The site on this glutaredoxin domain-containing protein poses a mixed chemical problem. Aromatic and aliphatic side chains lie among polar loops and acidic residues, so a binder has to cover nonpolar surface while finding partners for the polar groups it takes out of water.

The target sequence is MKVEMYTLSTCPWCNKTKEFFKEKNIDFNYIDYDLADDEEKKRIIADMRQSAGQTSFPFVKIDDEVVVGYDIDKYEELIAKAS

The starting binder, a nanobody, is QVQLVESGGGLVQAGGSLRLSCAASGNISYIHSMGWYRQTPGSQRELVATIFAEDNRFAGNTNYVDSVKGRFTISGDNAKNTVYLQMSSLKPEDTAVYYCNLRLADYERKFIYLYWGQGTQVTVSS

Here is the predicted structure of the unmutated complex.
């Protein structure tokens, strides 16, 4: 199971999302969009527009599925599918 | 849609002062925060200052990068959805493009929309 996310460094819901995966002992990667360089920012925006049609944080990818926002029920559903 | 317009940049001598303005307009629902970032060519965009809001009102919670503390002050005008960066004791190192940032919250869906302005140049001559 691969978990990747785009976050903002000062976003409370982004921090709660990171906390959720840490407490589940699930490895994840994240990029704080607001701290990224211009090339990375452009890539992230393009990915978000293609995947979800909006620039919103947290932006969570669990395998091939995208979840916009802090949604524990959806995260747990997708984690259960991957197991 | 949402627009951000920065103004107030320009050329100033070291030790001088400038006041940047950023006005948010359009469909402004629930402001989480507004702030200022700056960038020099070849570097990453760095946070300068943030002011946080509750119920579309700037509540006075602020955050600054260490290099500007005591010299820069961020403030807001709730009636105009506008933030200001008062810059004093300017140094050549403060030369950069300054970008306004707006974060809108969707509390139902628990996410943040993020918007940037086009930037305003600040140049501090020695």
């Amino acid at each position: 199971m691969k978990v990747e996310m785009y976050t903002l460094s000062t976003c409370p819901w982004c921090n709660k999302t990171k906390e959720f995966f840490k407490e589940k002992n699930i490895d994840f990667n994240y990029i704080d969009y607001d701290l990224a360089d211009d090339e990375e920012k452009k890539r992230i925006i393009a990915d978000m527009r293609q995947s979800a049609g909006q620039t919103s944080f947290p932006f969570v990818k669990i395998d091939d599925e995208v979840v916009v926002g802090y949604d524990i029920d959806k995260y747990e559903e997708l984690i259960a599918k991957a197991s | 849609q949402v627009q951000l317009v920065e103004s107030g940049g320009g050329l100033v001598q070291a030790g001088g002062s400038l006041r940047l303005s950023c006005a948010a307009s359009g469909n402004i629902s629930y402001i989480h925060s507004m702030g200022w970032y700056r960038q020099t060519p070849g570097s990453q965009r760095e946070l300068v200052a943030t002011i946080f809001a509750e119920d579309n009102r700037f509540a006075g919670n602020t955050n600054y990068v260490d290099s500007v503390k005591g010299r820069f002050t961020i403030s807001g005008d709730n009636a105009k959805n506008t933030v200001y960066l008062q810059m004093s004791s300017l140094k050549p190192e403060d030369t950069a493009v300054y970008y306004c940032n707006l974060r809108l919250a969707d509390y139902e869906r628990k996410f943040i929309y993020l918007y940037w302005g086009q930037g305003t140049q600040v140049t501090v001559s020695s």

Nothing here has been measured: every structure and outcome is a computed prediction. Residues are numbered sequentially along each chain, not by an antibody scheme.

The starting design, our first lead, works mainly through CDR3. Its Ala105, Tyr107, Lys110 and Ile112 gather around target Trp13, and the backbones of Lys110 and Ile112 hydrogen-bond to those of target Tyr70 and Phe57, respectively. From the framework, Gln39, Gln44 and Trp116 reach target Asp38, Asp37 and Tyr33. Every change below lies in the binder's CDR3.

## Variant 1: D106A and Y107H

Together, D106A and Y107H are predicted to destabilize the complex severely. In the current lead, Tyr107 rests against target Trp13, which Asp106 only grazes. The variant cannot be placed reliably. A smaller, more polar ring may cover the indole poorly, but the two changes cannot be separated.

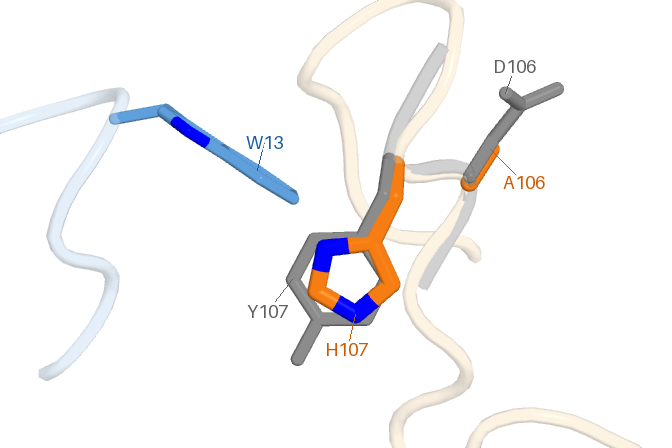
Y107H and D106A beside target Trp13, with old side chains gray, new ones orange and target residues blue. Here and below, any dashes link polar atoms that lie close in one sampled model; the discussion ignores those that don't recur across predictions.

## Variant 2: A105L and D106I

A105L with D106I also brings a large predicted destabilization. Binder Ala105 sits directly against target Trp13, with Asp106 at the margin, and no dependable binding mode survives their replacement. Leucine may crowd the indole, or the branched isoleucine may distort the loop.

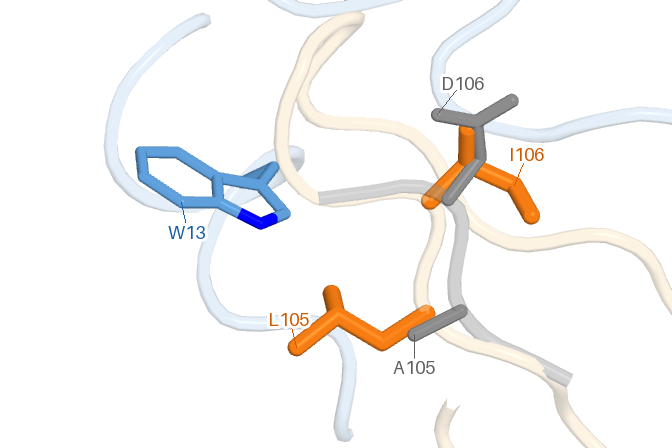
A105L and D106I, shown with target Trp13.

## Variant 3: R103I and I112P

Combining R103I and I112P is predicted to destabilize the complex greatly. Binder Arg103 touches target Leu8, hydrogen-bonds to Thr10 and forms a salt bridge with Asp34, while binder Ile112 lies against target Leu8 and Trp13. The new contacts are uncertain. Proline lacks an amide hydrogen, so it plausibly upsets the backbone pairing with target Phe57.

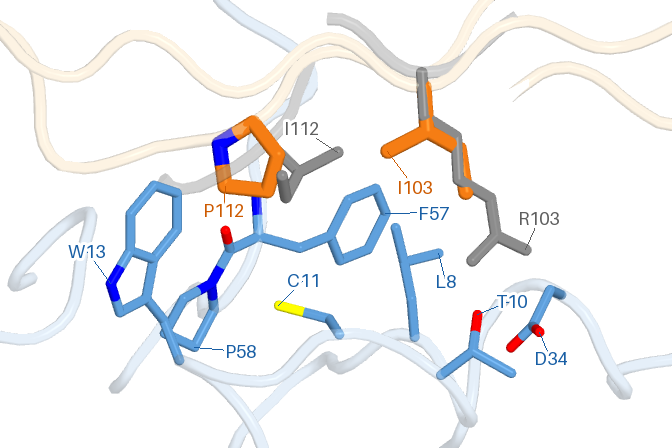
I112P and R103I laid onto the earlier pose, near target Leu8, Thr10, Trp13, Asp34 and Phe57.

## Variant 4: K110M

On its own, K110M is predicted to destabilize the complex. The lysine lies along target Trp13 and Tyr70, whereas methionine leaves the binder without a well-defined position. Since methionine keeps a long, flexible chain, the missing positive charge is a reasonable suspect.

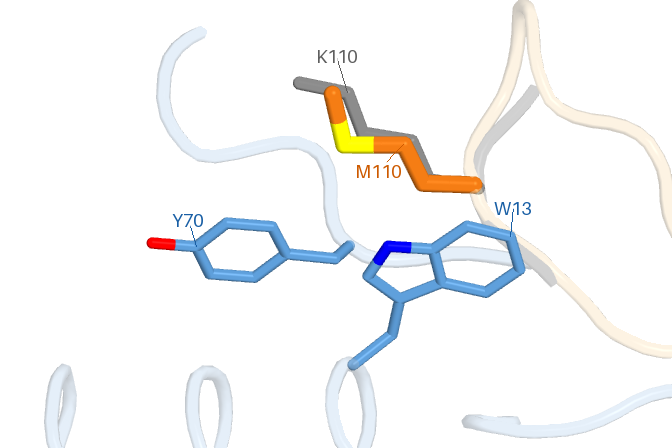
K110M with target Trp13 and Tyr70.

## Variant 5: I112W and L114V

The prediction for I112W plus L114V is a destabilized complex. Tryptophan keeps the isoleucine's contacts and adds target Cys11; valine holds target Leu8 and Phe57 but no longer reaches Tyr33. In the framework, Tyr37 and Arg45 engage the target's acidic residues in place of Gln39 and Gln44. Either the bulky ring or the shortened side chain could be responsible.

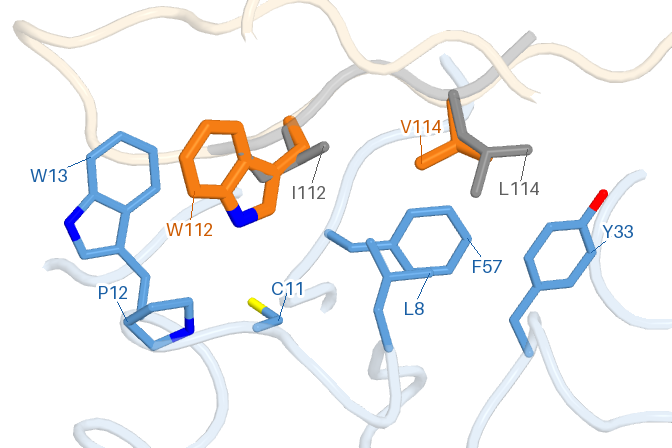
I112W and L114V among target Leu8, Cys11, Trp13, Tyr33 and Phe57.

## Variant 6: Y107T and I112A

Y107T and I112A are predicted to destabilize the complex sharply. Both original side chains press on target Trp13, and the isoleucine also meets target Leu8. No trustworthy pose emerges, probably because shrinking both strips away too much nonpolar contact.

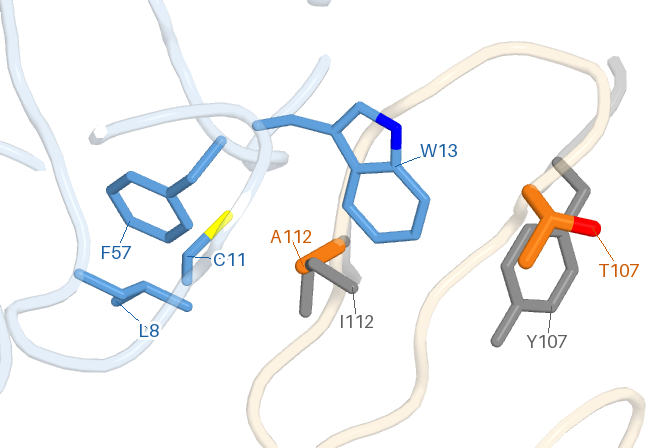
I112A and Y107T near target Leu8, Cys11, Trp13 and Phe57.

## Variant 7: R103L

The single change R103L is predicted to stabilize the complex, and it becomes the current lead. Leucine keeps the contact with target Leu8 but gives up the hydrogen bond to Thr10 and the salt bridge to Asp34. Binder Tyr37 now hydrogen-bonds to target Asp34, and binder Arg45 pairs with target Asp38. The binder's Gln39 and Gln44 let go, and its Phe111 leaves target Gly69.

A nonpolar neighbor may simply suit target Leu8 better, since a partly buried charge does not always repay the cost of shedding water.

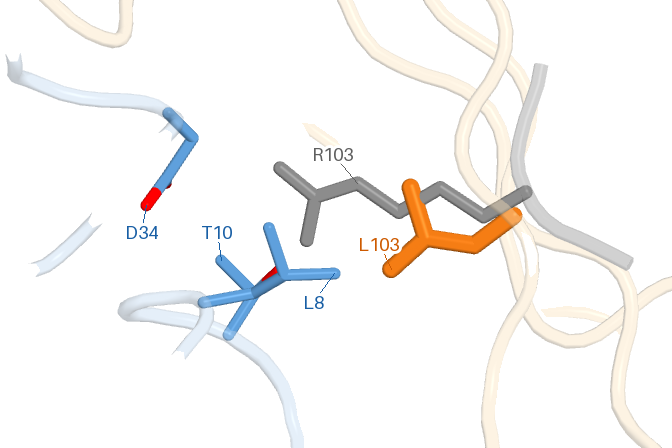
R103L with target Leu8, Thr10 and Asp34.

## Variant 8: I112P and L114E

Adding I112P and L114E is predicted to destabilize the complex. The binder adopts a different pose, in which proline touches target Thr55 and Phe57 without the backbone hydrogen bond. Glutamate trades leucine's nonpolar contacts for a hydrogen bond to target Tyr33 and a salt bridge to Lys41. These polar links apparently cannot replace the original fit.

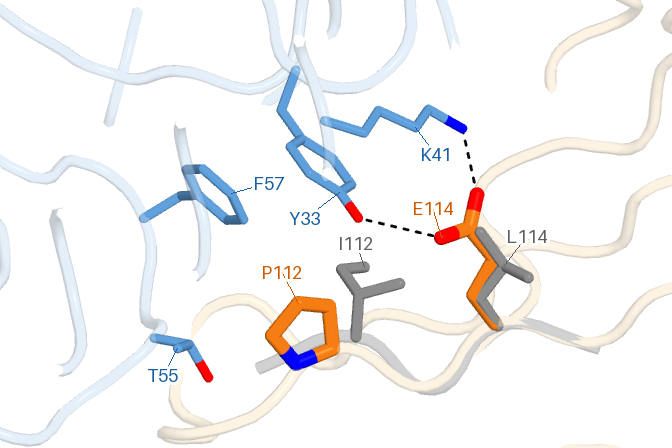
I112P and L114E, with the old binder laid onto the new pose, near target Tyr33, Lys41, Thr55 and Phe57.

## Variant 9: F111Y and Y113S

F111Y together with Y113S is predicted to stabilize the complex, and both are carried forward. Binder Tyr111 covers target Ser56 and Val68, as phenylalanine does, and regains Gly69. At binder position 113, a ring that merely skims the target gives way to a serine hydrogen-bonded to target Ser56. The framework contacts switch back from Tyr37 and Arg45 to Gln39 and Gln44. A small hydroxyl side chain seems well matched to this polar loop, though either change could supply the gain.

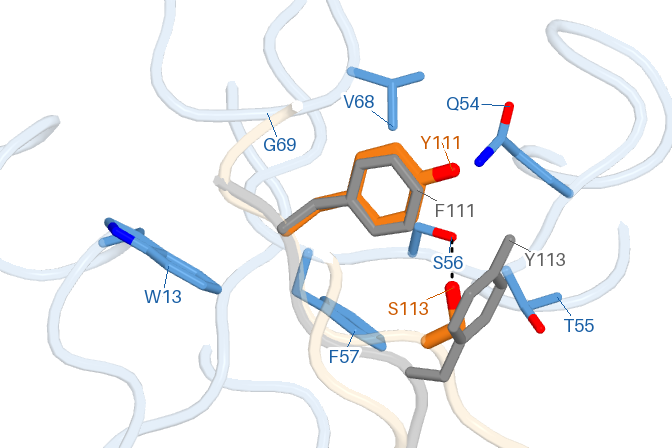
F111Y and Y113S near target Gln54, Thr55, Ser56, Val68 and Gly69.

## Variant 10: Y111G

Y111G is predicted to destabilize the complex heavily. The ring's contacts with target Ser56, Val68 and Gly69 vanish, and glycine only brushes target Trp13 and Phe57. Binder Gln44 also loses its hydrogen bond. Lost packing is the likely cause, perhaps compounded by a floppier loop.

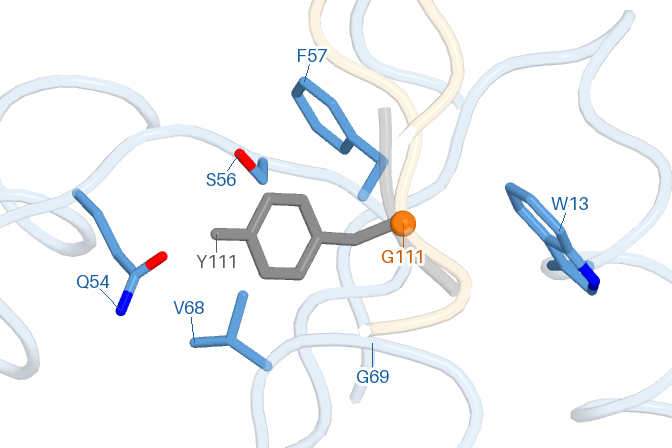
Y111G with target Trp13, Ser56, Phe57, Val68 and Gly69.

## Variant 11: L103E and Y107F

With L103E and Y107F, the complex is predicted to be destabilized. Phenylalanine still rests on target Trp13, but glutamate makes only glancing contact with target Leu8 and Thr10. That points to the loss of leucine's packing, although the missing tyrosine hydroxyl may also matter.

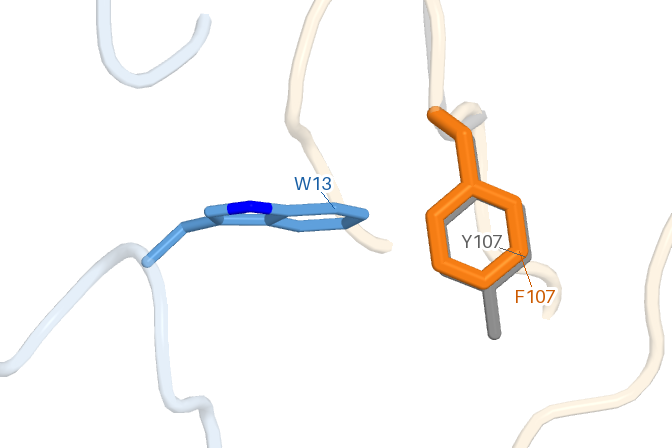
Y107F beside target Trp13.

## Variant 12: D106S and Y111E

Pairing D106S with Y111E is predicted to destabilize the complex. Binder position 106 stays peripheral. Glutamate hydrogen-bonds to target Gln54 and Ser56 but abandons Val68 and Gly69, and binder Gln44 loses its hydrogen bond. The new bonds seem a poor exchange for a broad aromatic face.

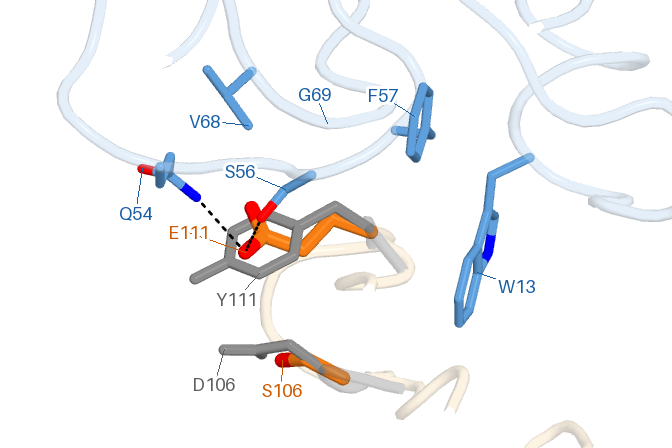
Y111E and D106S near target Trp13, Gln54, Ser56, Val68 and Gly69.

## Variant 13: L104G and K110R

L104G and K110R are predicted to stabilize the complex, so both join the current lead. Arginine retains lysine's contacts with target Trp13 and Tyr70 and adds a hydrogen bond to the Tyr70 backbone. That bond is an attractive explanation. Binder position 104 makes no consistent target contact before or after, but glycine could help indirectly by letting the loop relax.

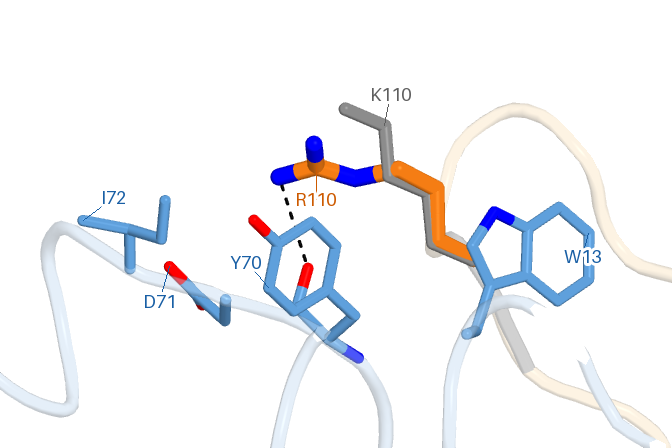
K110R with target Trp13, Tyr70, Asp71 and Ile72.

## Variant 14: I112F

I112F alone is predicted to destabilize the complex strongly. Phenylalanine keeps target Trp13 and the backbone bond to Phe57, but leaves Leu8 for Cys11 and Pro12. Framework hydrogen bonds to target Asp38 and Tyr33 disappear too, suggesting that the flat ring unseats the binder. Size alone is an unlikely explanation, as the earlier tryptophan, in a different background, is predicted to cost less.

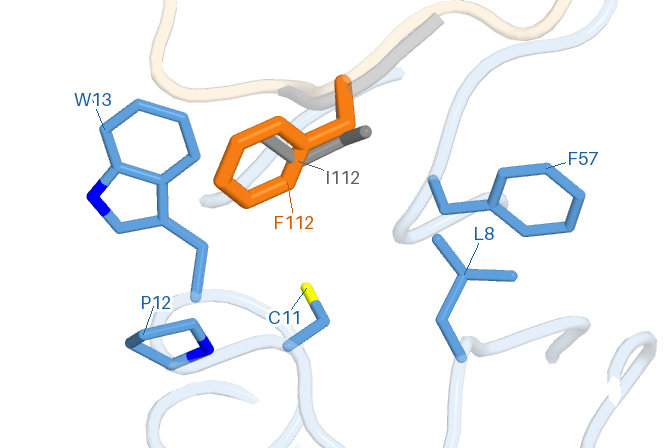
I112F among target Leu8, Cys11, Pro12, Trp13 and Phe57.

## Variant 15: R109I and Y111T

For R109I with Y111T, the predicted destabilization is large. Binder position 109 hardly meets the target in either form. Threonine keeps target Ser56 and Val68 but misses Gly69, and the backbones of binder Leu114 and Arg45 lose the current lead's hydrogen bonds to target Thr55 and Asp38. The tyrosine ring may help hold neighboring backbone in place.

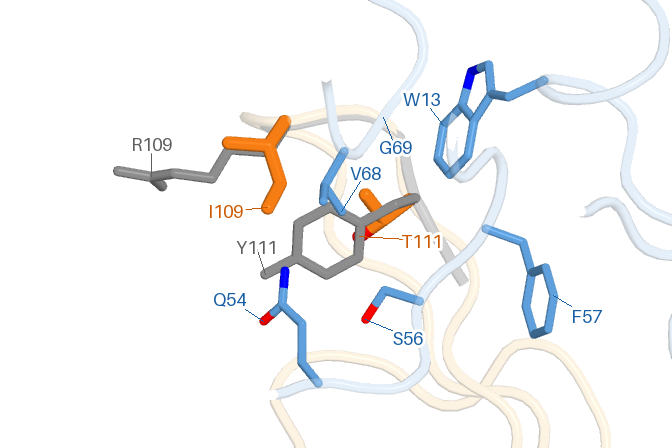
Y111T and R109I near target Ser56, Val68 and Gly69.

## Variant 16: D106F and L114Y

D106F and L114Y are predicted to destabilize the complex substantially. The phenylalanine finds no lasting partner. Tyrosine touches target Tyr33 and Thr55, but forfeits leucine's contact with Phe57 and its backbone bonds to Thr55, while binder Gln39 and Gln44 disengage. The ring may be too large here, although losing binder Asp106 could also alter the loop.

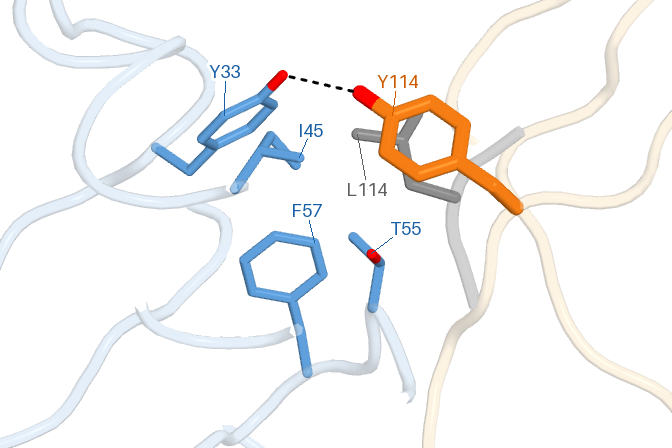
L114Y with target Tyr33, Ile45, Thr55 and Phe57.

## Variant 17: R110M and L114N

Introducing R110M and L114N is predicted to destabilize the complex profoundly. Methionine ends up by target Asp38, Lys41 and Lys42, away from arginine's place at Trp13 and Tyr70. Asparagine loses leucine's hold on target Tyr33, Thr55 and Phe57 and just grazes Thr10. Removing both anchors appears to displace the loop.

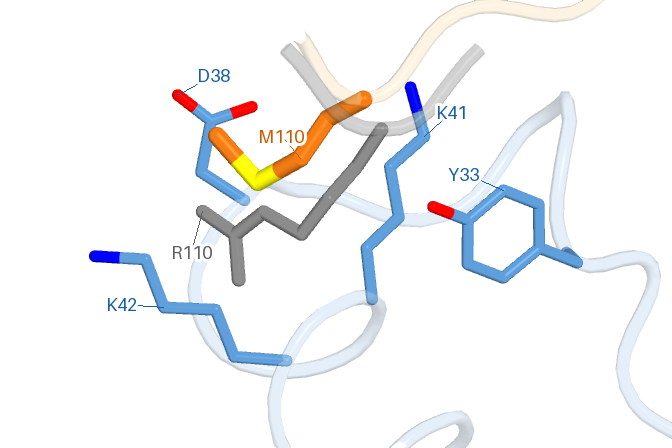
R110M, with the old binder laid onto the new pose, near target Tyr33, Asp38, Lys41 and Lys42.

## Variant 18: Y111H and L114N

Y111H with L114N is predicted to leave the complex greatly destabilized. The original side chains cover target Val68 and Gly69 on one hand, and Tyr33 and Phe57 on the other. Smaller, more polar replacements probably serve these surfaces poorly, but the pose is too uncertain to show how.

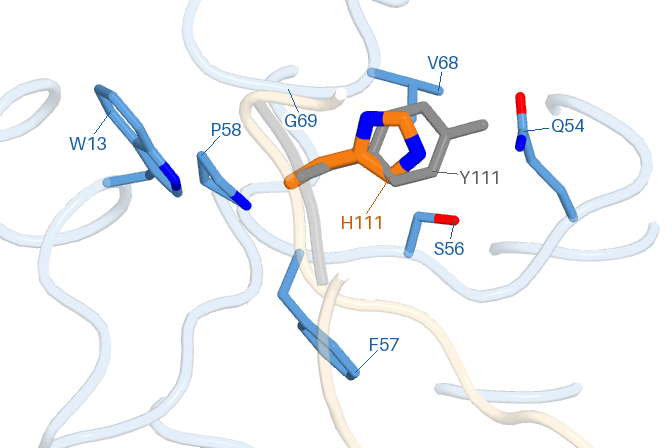
Y111H near target Ser56, Phe57, Val68 and Gly69.

## What this target wants

The best design is variant 13, carrying R103L, L104G, K110R, F111Y and Y113S. Its complex is predicted to be far more stable than the starting one, with a confidently modelled interface.

Its sequence is QVQLVESGGGLVQAGGSLRLSCAASGNISYIHSMGWYRQTPGSQRELVATIFAEDNRFAGNTNYVDSVKGRFTISGDNAKNTVYLQMSSLKPEDTAVYYCNLLGADYERRYISLYWGQGTQVTVSS

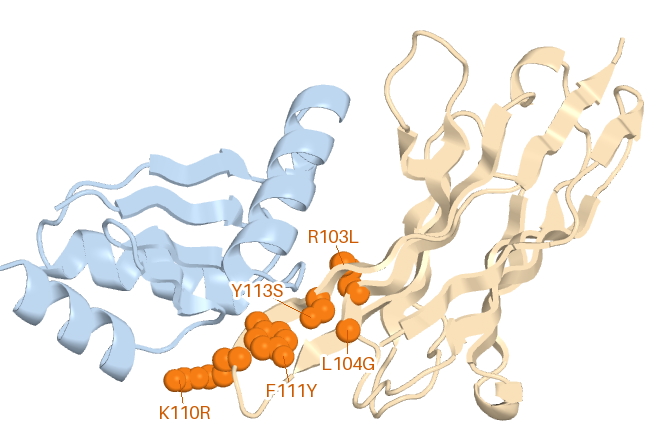
The final complex, with the target pale blue, the binder pale orange and side chains that differ from the start as orange spheres.

The predictions favor a CDR3 that surrounds target Trp13 using Ala105, Tyr107, Arg110 and Ile112, while its backbone pairs with target Thr55, Phe57 and Tyr70. They prefer aliphatic side chains at binder positions 103, 112 and 114: leucine and isoleucine against target Leu8, and leucine against target Tyr33 and Phe57. They also favor a long, positive side chain at binder position 110, tyrosine or phenylalanine at 111, and serine at 113, the last tested only alongside F111Y. Framework Gln39, Gln44, Arg45 and Trp116 complete the interface at target Asp37, Asp38 and Tyr33.

Variants fare worse in the predictions when they put proline, alanine or a ring at binder position 112, remove the charge at 110, shrink the side chain at 111 or replace Leu114, though much of that evidence comes from paired changes. New polar contacts look useful where they preserve the nonpolar packing, and unfavorable where they replace it.